# Mutating a minibinder against a Desulfoscipio nuclease domain protein

The target is the Phage-Barnase-EndoU-ColicinE5/D-RelE like nuclease 3 domain-containing protein of Desulfoscipio geothermicus.

Target sequence: MATSETISINGHSVDVLMEARRYPGTIFKWGYWKFSDEPDNCYRSLGDPYSGRGAAKQIRHDVERQVRQTLHNPTLFARKSLIGAIVQYEGSKYMVKALDSMYLVMAVDINNGSIKSLPVSKLHVALQEKLLK

Starting binder: MYKVSEEEVLEFLQRELGLSEERARKIWRKIERFFREIPPPLSNSIEHIIRRFNFMIKQNVPLSDEQTRKLVAFIERQLARQ

Every structure and effect described here is computed, with no laboratory measurement behind it.

## F34Y and I38K

The reference, meaning the best design so far, is initially the starting binder, which has no reliable placement on the target and so no contacts to read. What happens if binder F34 gains a hydroxyl and loop residue I38 becomes a positive lysine?

Prediction: The variant is predicted to bind worse and is dropped. Its placement is also uncertain, so contacts offer no explanation.

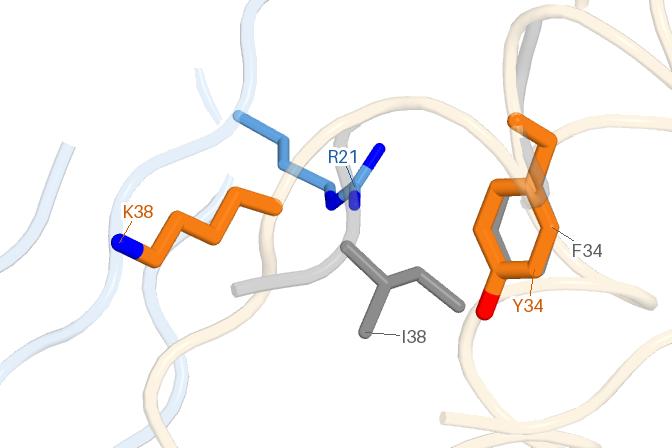
F34Y and I38K near target R21, with the old binder laid onto the new pose; in close-ups, old side chains are gray, new ones orange and target residues blue. Here and below, any dashes link polar atoms that lie close in one sampled model; the discussion ignores those that don't recur across predictions.

## N44L

Binder N44 is a polar loop residue with no dependable contacts. How does a similarly sized hydrophobic leucine compare?

Prediction: The modelled interface improves, and this variant becomes the reference. The binder now has a defined placement, with L44 against target D40 and N41. Leucine probably costs less to bury than an amide, helping the loop settle.

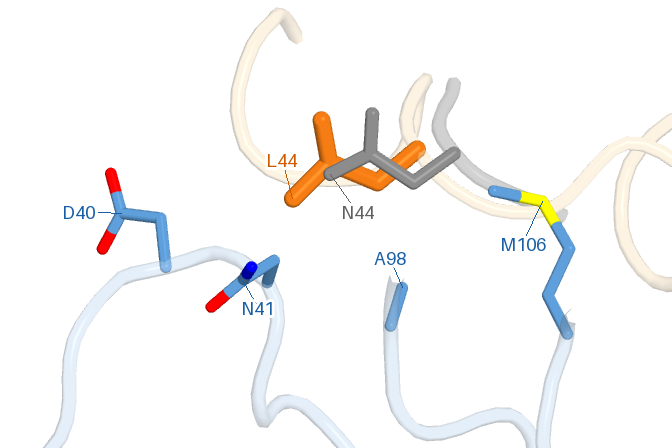
N44L with target D40, N41, A98 and M106.

## E47N and R52T

In binder helix 3, E47 touches target S117. Binder R52 forms a salt bridge with target E19 and rests on W30, but lies near the like-charged R21. What if both become shorter and neutral?

Prediction: The pair is expected to hurt, and the reference stays. The binder loses its defined placement. Asparagine and threonine both tend to weaken helices, a possible cause, but their effects cannot be separated.

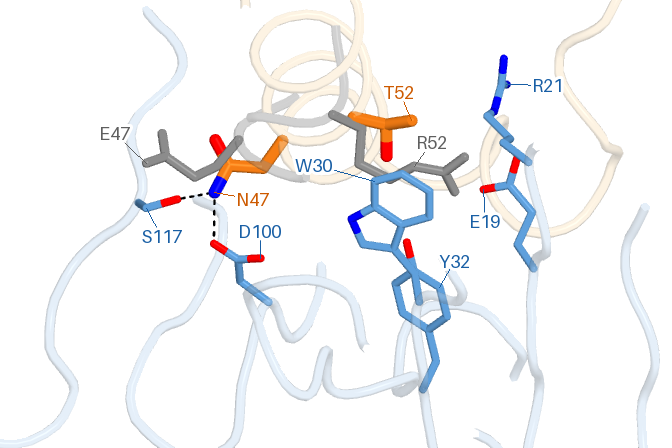
R52T and E47N with target E19, R21, W30, Y32, D100 and S117.

## I46F and R52A

Binder I46, early in helix 3, lies against target I115, while binder R52 reaches target E19 and W30. What comes of enlarging the first and trimming the second?

Prediction: The modelled interface deteriorates sharply, leaving no trustworthy pose, and neither mutation is kept. An aromatic ring may fit poorly beside target I115, though the alanine could also be responsible.

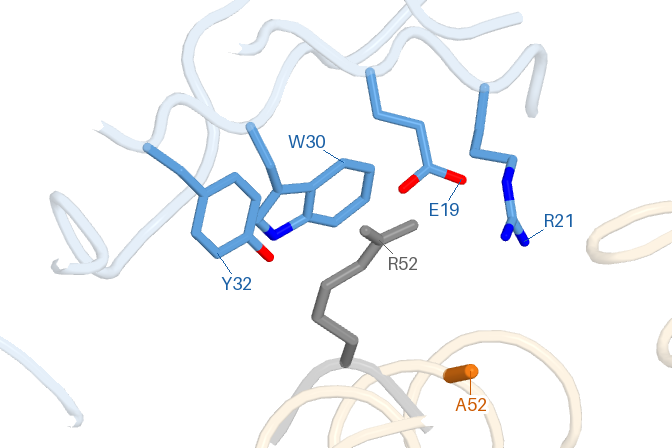
R52A with target E19, R21, W30 and Y32, the variant laid onto the earlier design's pose.

## L42V and H48F

Binder loop residue L42 contacts target L17, Y32 and Y43. In helix 3, binder H48 touches target Y32, S45 and D100, and hydrogen-bonds to the D100 backbone. How do valine and phenylalanine fare here?

Prediction: This variant is predicted to bind worse and is set aside, its position on the target unresolved. Valine has less reach, and phenylalanine cannot make histidine's side-chain hydrogen bonds; either might matter.

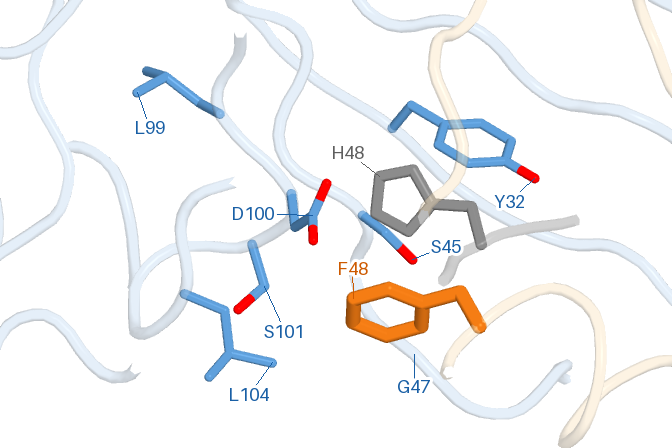
H48F with target Y32, S45, G47, L99, D100, S101 and L104.

## E47P and F55M

Binder E47 touches target S117, and farther along helix 3, F55 nestles among target Y23, F28, W30 and P49. What do a rigid proline and a flexible methionine do?

Prediction: The modelled interface deteriorates and no clear pose remains, so the reference is unchanged. Methionine lacks the flat ring that seems suited to this aromatic patch, and proline may separately disturb the start of the helix.

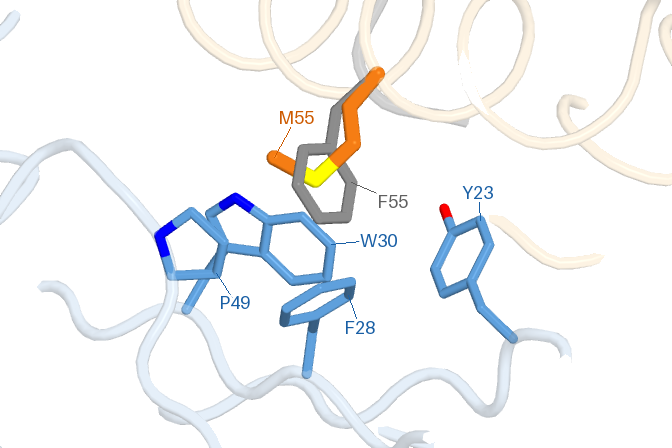
F55M with target Y23, F28, W30 and P49.

## S45G and F55I

Binder loop residue S45 hydrogen-bonds to target D100, while binder F55 occupies the aromatic patch. What follows from glycine at 45 and isoleucine at 55?

Prediction: These mutations are expected to hurt and are discarded. The placement becomes unreliable. Glycine removes the hydroxyl and loosens the loop, while isoleucine probably covers the patch less well than a ring; neither is tested alone.

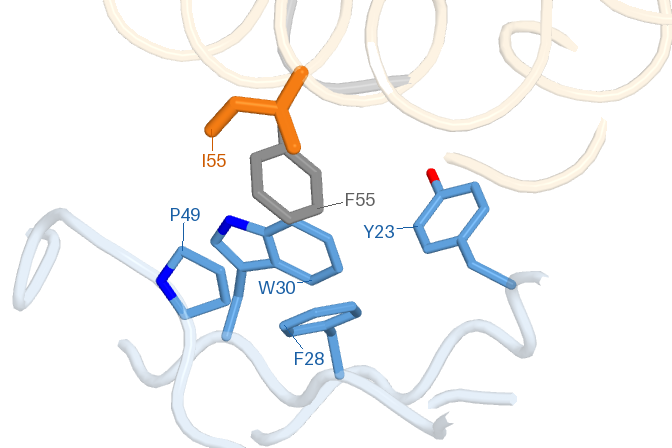
F55I with target Y23, F28, W30 and P49, the variant laid onto the earlier design's pose.

## R52P and N60M

Binder R52 pairs with target E19, leans on W30 and sits close to positive R21. Binder N60, late in helix 3, touches target Y23. What is the effect of proline and methionine?

Prediction: The modelled interface improves greatly, making this the new reference. P52 keeps the contact with target W30, and M60 reaches both Y23 and P24. Binder F34, L42 and I46 gain contacts with target R21, E19 and M106, respectively, while binder E37 loses a backbone hydrogen bond to R21.

The salt bridge at 52 is evidently dispensable here. Relief of charge repulsion cannot be the whole story, since the threonine and alanine variants also remove that charge. Proline's shape or methionine's wider hydrophobic contact may contribute, but neither is isolated.

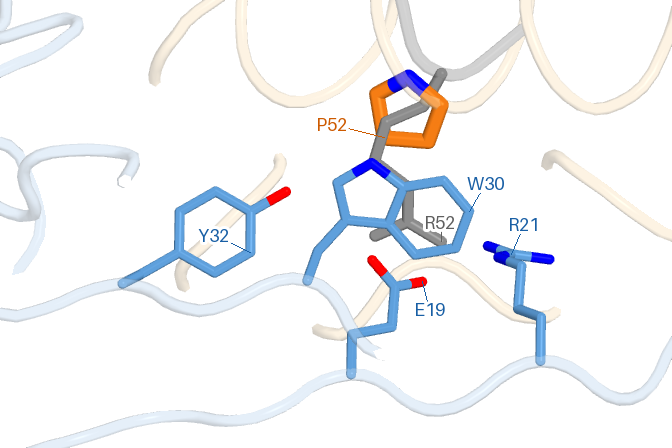
R52P with target E19, R21, W30 and Y32.

## P41L and S45E

In the binder's loop, P41 rests against target L17, D40 and Y43, and S45 hydrogen-bonds to target D100. How does the loop respond to leucine and glutamate?

Prediction: Predicted binding is far worse, with no settled pose, and the reference stands. Losing proline may relax the loop's shape, and glutamate could be repelled by the negative target D100.

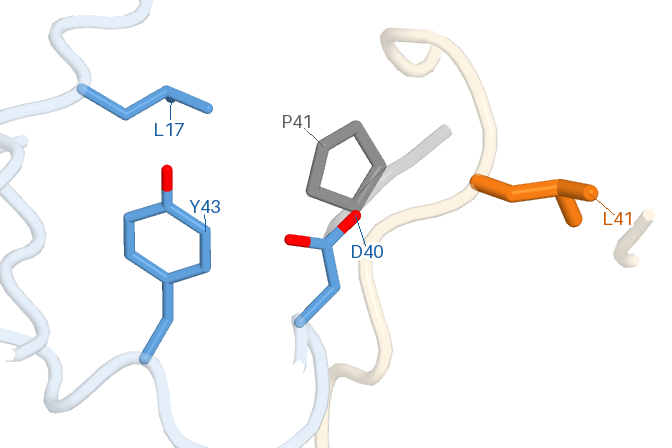
P41L with target L17, D40 and Y43, the variant laid onto the earlier design's pose.

## E37L and P41S

Binder E37, in helix 2, forms a salt bridge with target R21; binder P41 contacts target L17, D40 and Y43. What if they become leucine and serine?

Prediction: The pair is expected to hurt badly and is not retained. The binder can no longer be placed reliably. Both variants lacking P41 fare poorly, suggesting its ring matters, though this one also gives up the acidic partner for target R21.

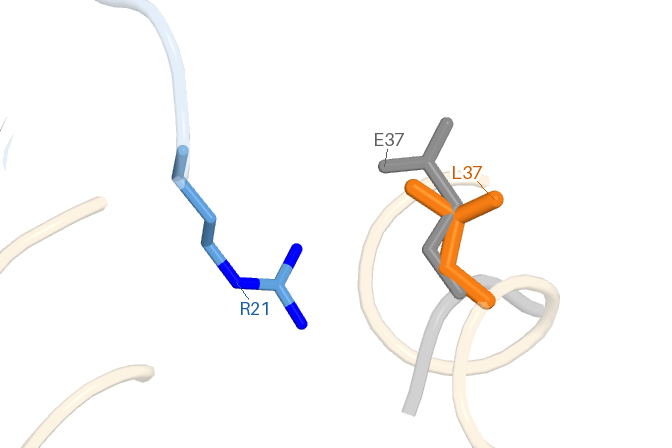
E37L with target R21, the variant laid onto the earlier design's pose.

## I38D

Binder loop residue I38 only grazes target R21. What does a negative aspartate do there?

Prediction: The modelled interface holds about level, so the reference keeps I38. D38 makes a salt bridge and a backbone hydrogen bond with target R21, and also hydrogen-bonds to the backbone of target M1.

The pose shifts: binder P41 gains target A2 and E19 as binder P39 loses them, and binder S43 meets target D40. Binder E37 surrenders its own bridge to R21, so gains and losses plausibly cancel.

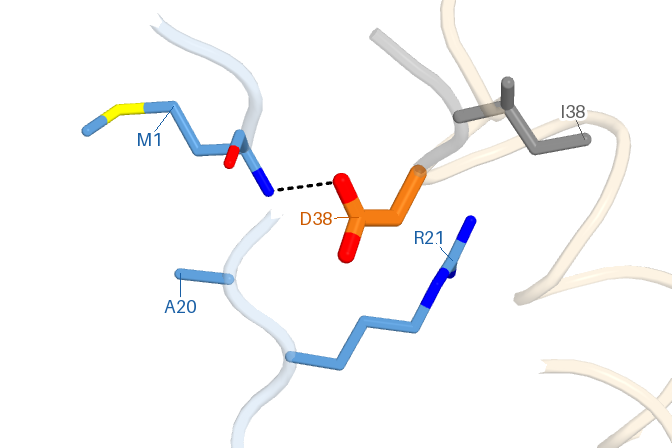
I38D with target M1, A20 and R21, the old binder laid onto the new pose.

## L42V and H48F with P52 and M60 in place

Binder L42 now touches target L17, E19 and Y32. Binder H48 sits against target Y32, Y43 and D100, hydrogen-bonding to the backbones of Y43 and D100. How does this pair of mutations behave in the present reference?

Prediction: The modelled interface deteriorates severely, and the pair is again rejected. No dependable pose survives. Lost hydrogen bonds and shorter hydrophobic reach remain the likely, inseparable causes.

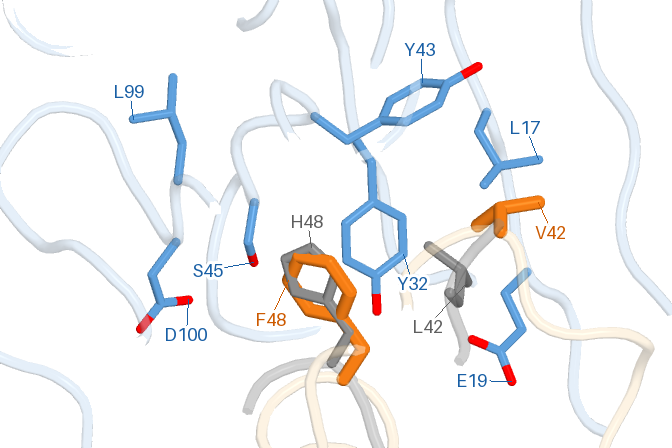
H48F and L42V with target L17, E19, Y32, Y43, S45, L99 and D100.

## H48Q

Binder H48 combines ring contacts with hydrogen bonds to the backbones of target Y43 and D100. How does glutamine, which is polar but has no ring, compare?

Prediction: The variant is predicted to bind far worse and loses its defined placement, so H48 stays. This single mutation shows that polarity is not enough. Together with the phenylalanine variants, it suggests the site needs both histidine's shape and its hydrogen bonding.

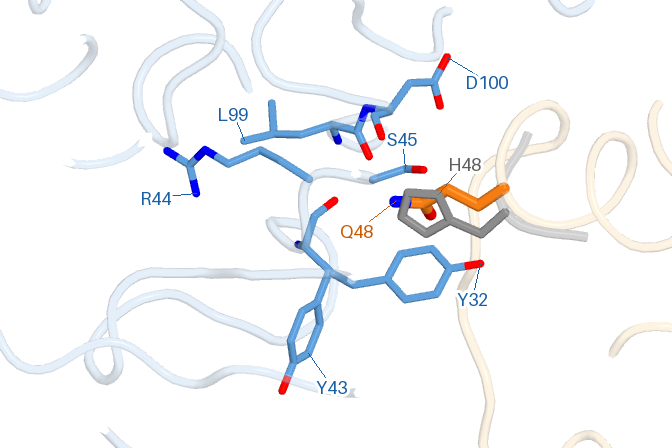
H48Q with target Y32, Y43, R44, S45, L99 and D100, the variant laid onto the earlier design's pose.

## E47R

In the present reference, binder E47 lies against target D100, one acid beside another. What does reversing its charge do?

Prediction: The mutation is expected to hurt considerably and is not adopted. R47 merely brushes target D48 and L104. Binder L42 loses target E19, I46 loses target M106, and S45 loses its hydrogen bond to target D100. Arginine apparently unsettles its neighbours, which simple charge matching would not foresee.

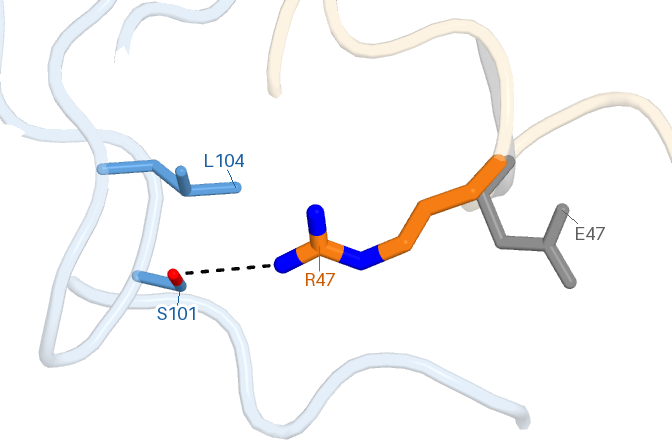
E47R with target S101 and L104, the old binder laid onto the new pose.

## Y2M and F55V

Near the binder's N-terminus, Y2 makes only glancing contact with target M106, while binder F55 sits among target Y23, F28, W30 and P49. What happens with methionine and valine?

Prediction: The modelled interface deteriorates sharply, the pose becomes uncertain, and the reference remains. A small valine probably underfills the aromatic patch. Every variant replacing F55 fares worse, although each carries a second mutation.

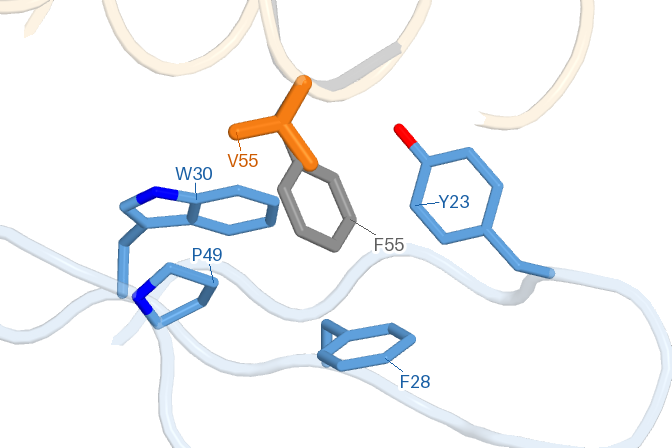
F55V with target Y23, F28, W30 and P49, the variant laid onto the earlier design's pose.

## M1E and L42P

Binder M1 has no consistent target contact, whereas binder L42 touches target L17, E19 and Y32. What do glutamate and proline change?

Prediction: This variant is predicted to bind much worse, lacks a reliable placement and is dropped. L42P is the likelier cause, since it shortens a contacting side chain and constrains the loop, but M1E cannot be excluded.

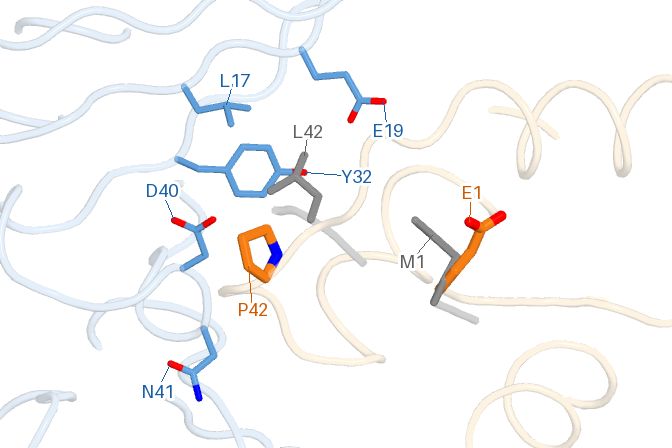
L42P and M1E with target L17, E19, Y32, D40 and N41, the variant laid onto the earlier design's pose.

## A80F

Binder A80, in helix 4, touches target I115. How does a large hydrophobic ring compare with its methyl group?

Prediction: The mutation is expected to hurt greatly, so alanine stays. F80 finds no lasting target contact, and the pose shifts. Binder P41 loses target L17, S45 its bond to target D100, and I46 target I115. The ring may be too bulky for the original arrangement.

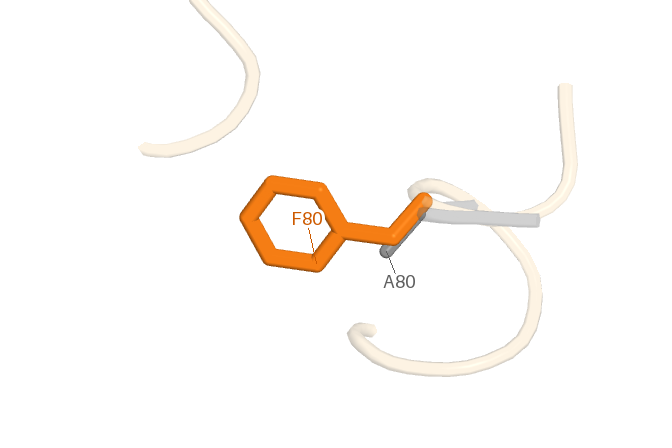
A80F, with the old binder laid onto the new pose and no target residue close enough to draw.

## I38D and Q59K

Binder I38 just brushes target R21, and Q59, in helix 3, rests on target Y23. What results from combining aspartate at 38 with lysine at 59?

Prediction: The modelled interface improves, and both mutations enter the reference. D38 again bonds to target R21 and the M1 backbone, while K59 lies against target Y23 and F28. As the pose shifts, binder P41, S43 and L44 gain target A2, D40 and Y32, respectively. Binder E37 loses its salt bridge, and P39 loses target A2 and E19.

Since I38D alone is neutral, Q59K appears to make the difference, by itself or in concert with D38. Lysine's long, positively tipped chain may suit the aromatic rings.

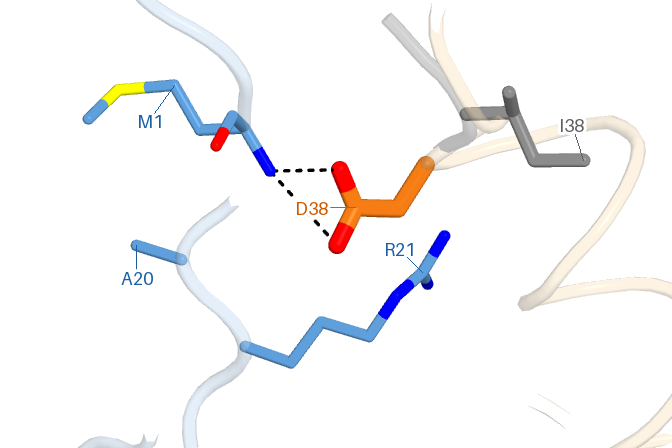
I38D with target M1, A20 and R21, the old binder laid onto the new pose.

## What this target wants from a binder

The best design carries I38D, N44L, R52P, Q59K and N60M. It has a confidently modelled interface and is predicted to bind far better than the start.

Final binder: MYKVSEEEVLEFLQRELGLSEERARKIWRKIERFFREDPPPLSLSIEHIIRPFNFMIKKMVPLSDEQTRKLVAFIERQLARQ

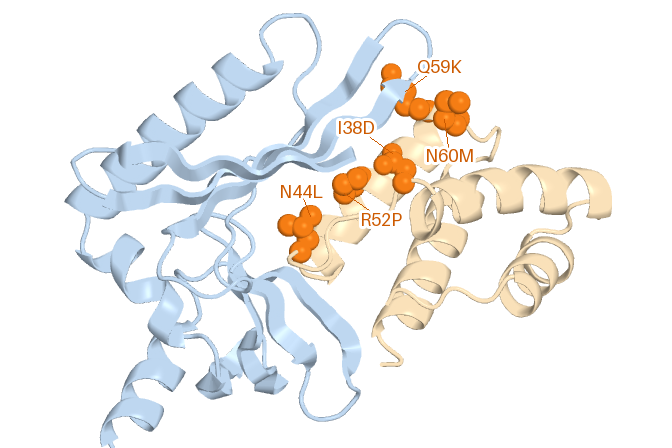
The whole final complex, with the target pale blue, the binder pale orange and side chains that differ from the start as orange spheres.

The predictions favor a helix 3 that covers the target's aromatic patch: binder F55 among target Y23, F28, W30 and P49, flanked by compact P52 and the long chains of M56, K59 and M60. They also favor histidine at binder 48, against target Y32 and Y43 and hydrogen-bonded to D100, which binder R51 engages in a salt bridge. Binder I46 and E47 cover target I115.

In the preceding loop, the preference is for rigid P41 and hydrophobic L44 near target L17, with L42 retained and an acidic side chain facing target R21.

The clearest mutations to avoid are H48Q, E47R and A80F, each predicted to be harmful alone. Replacing binder P41, L42, S45 or F55 also looks unfavorable, though that evidence comes only from paired mutations.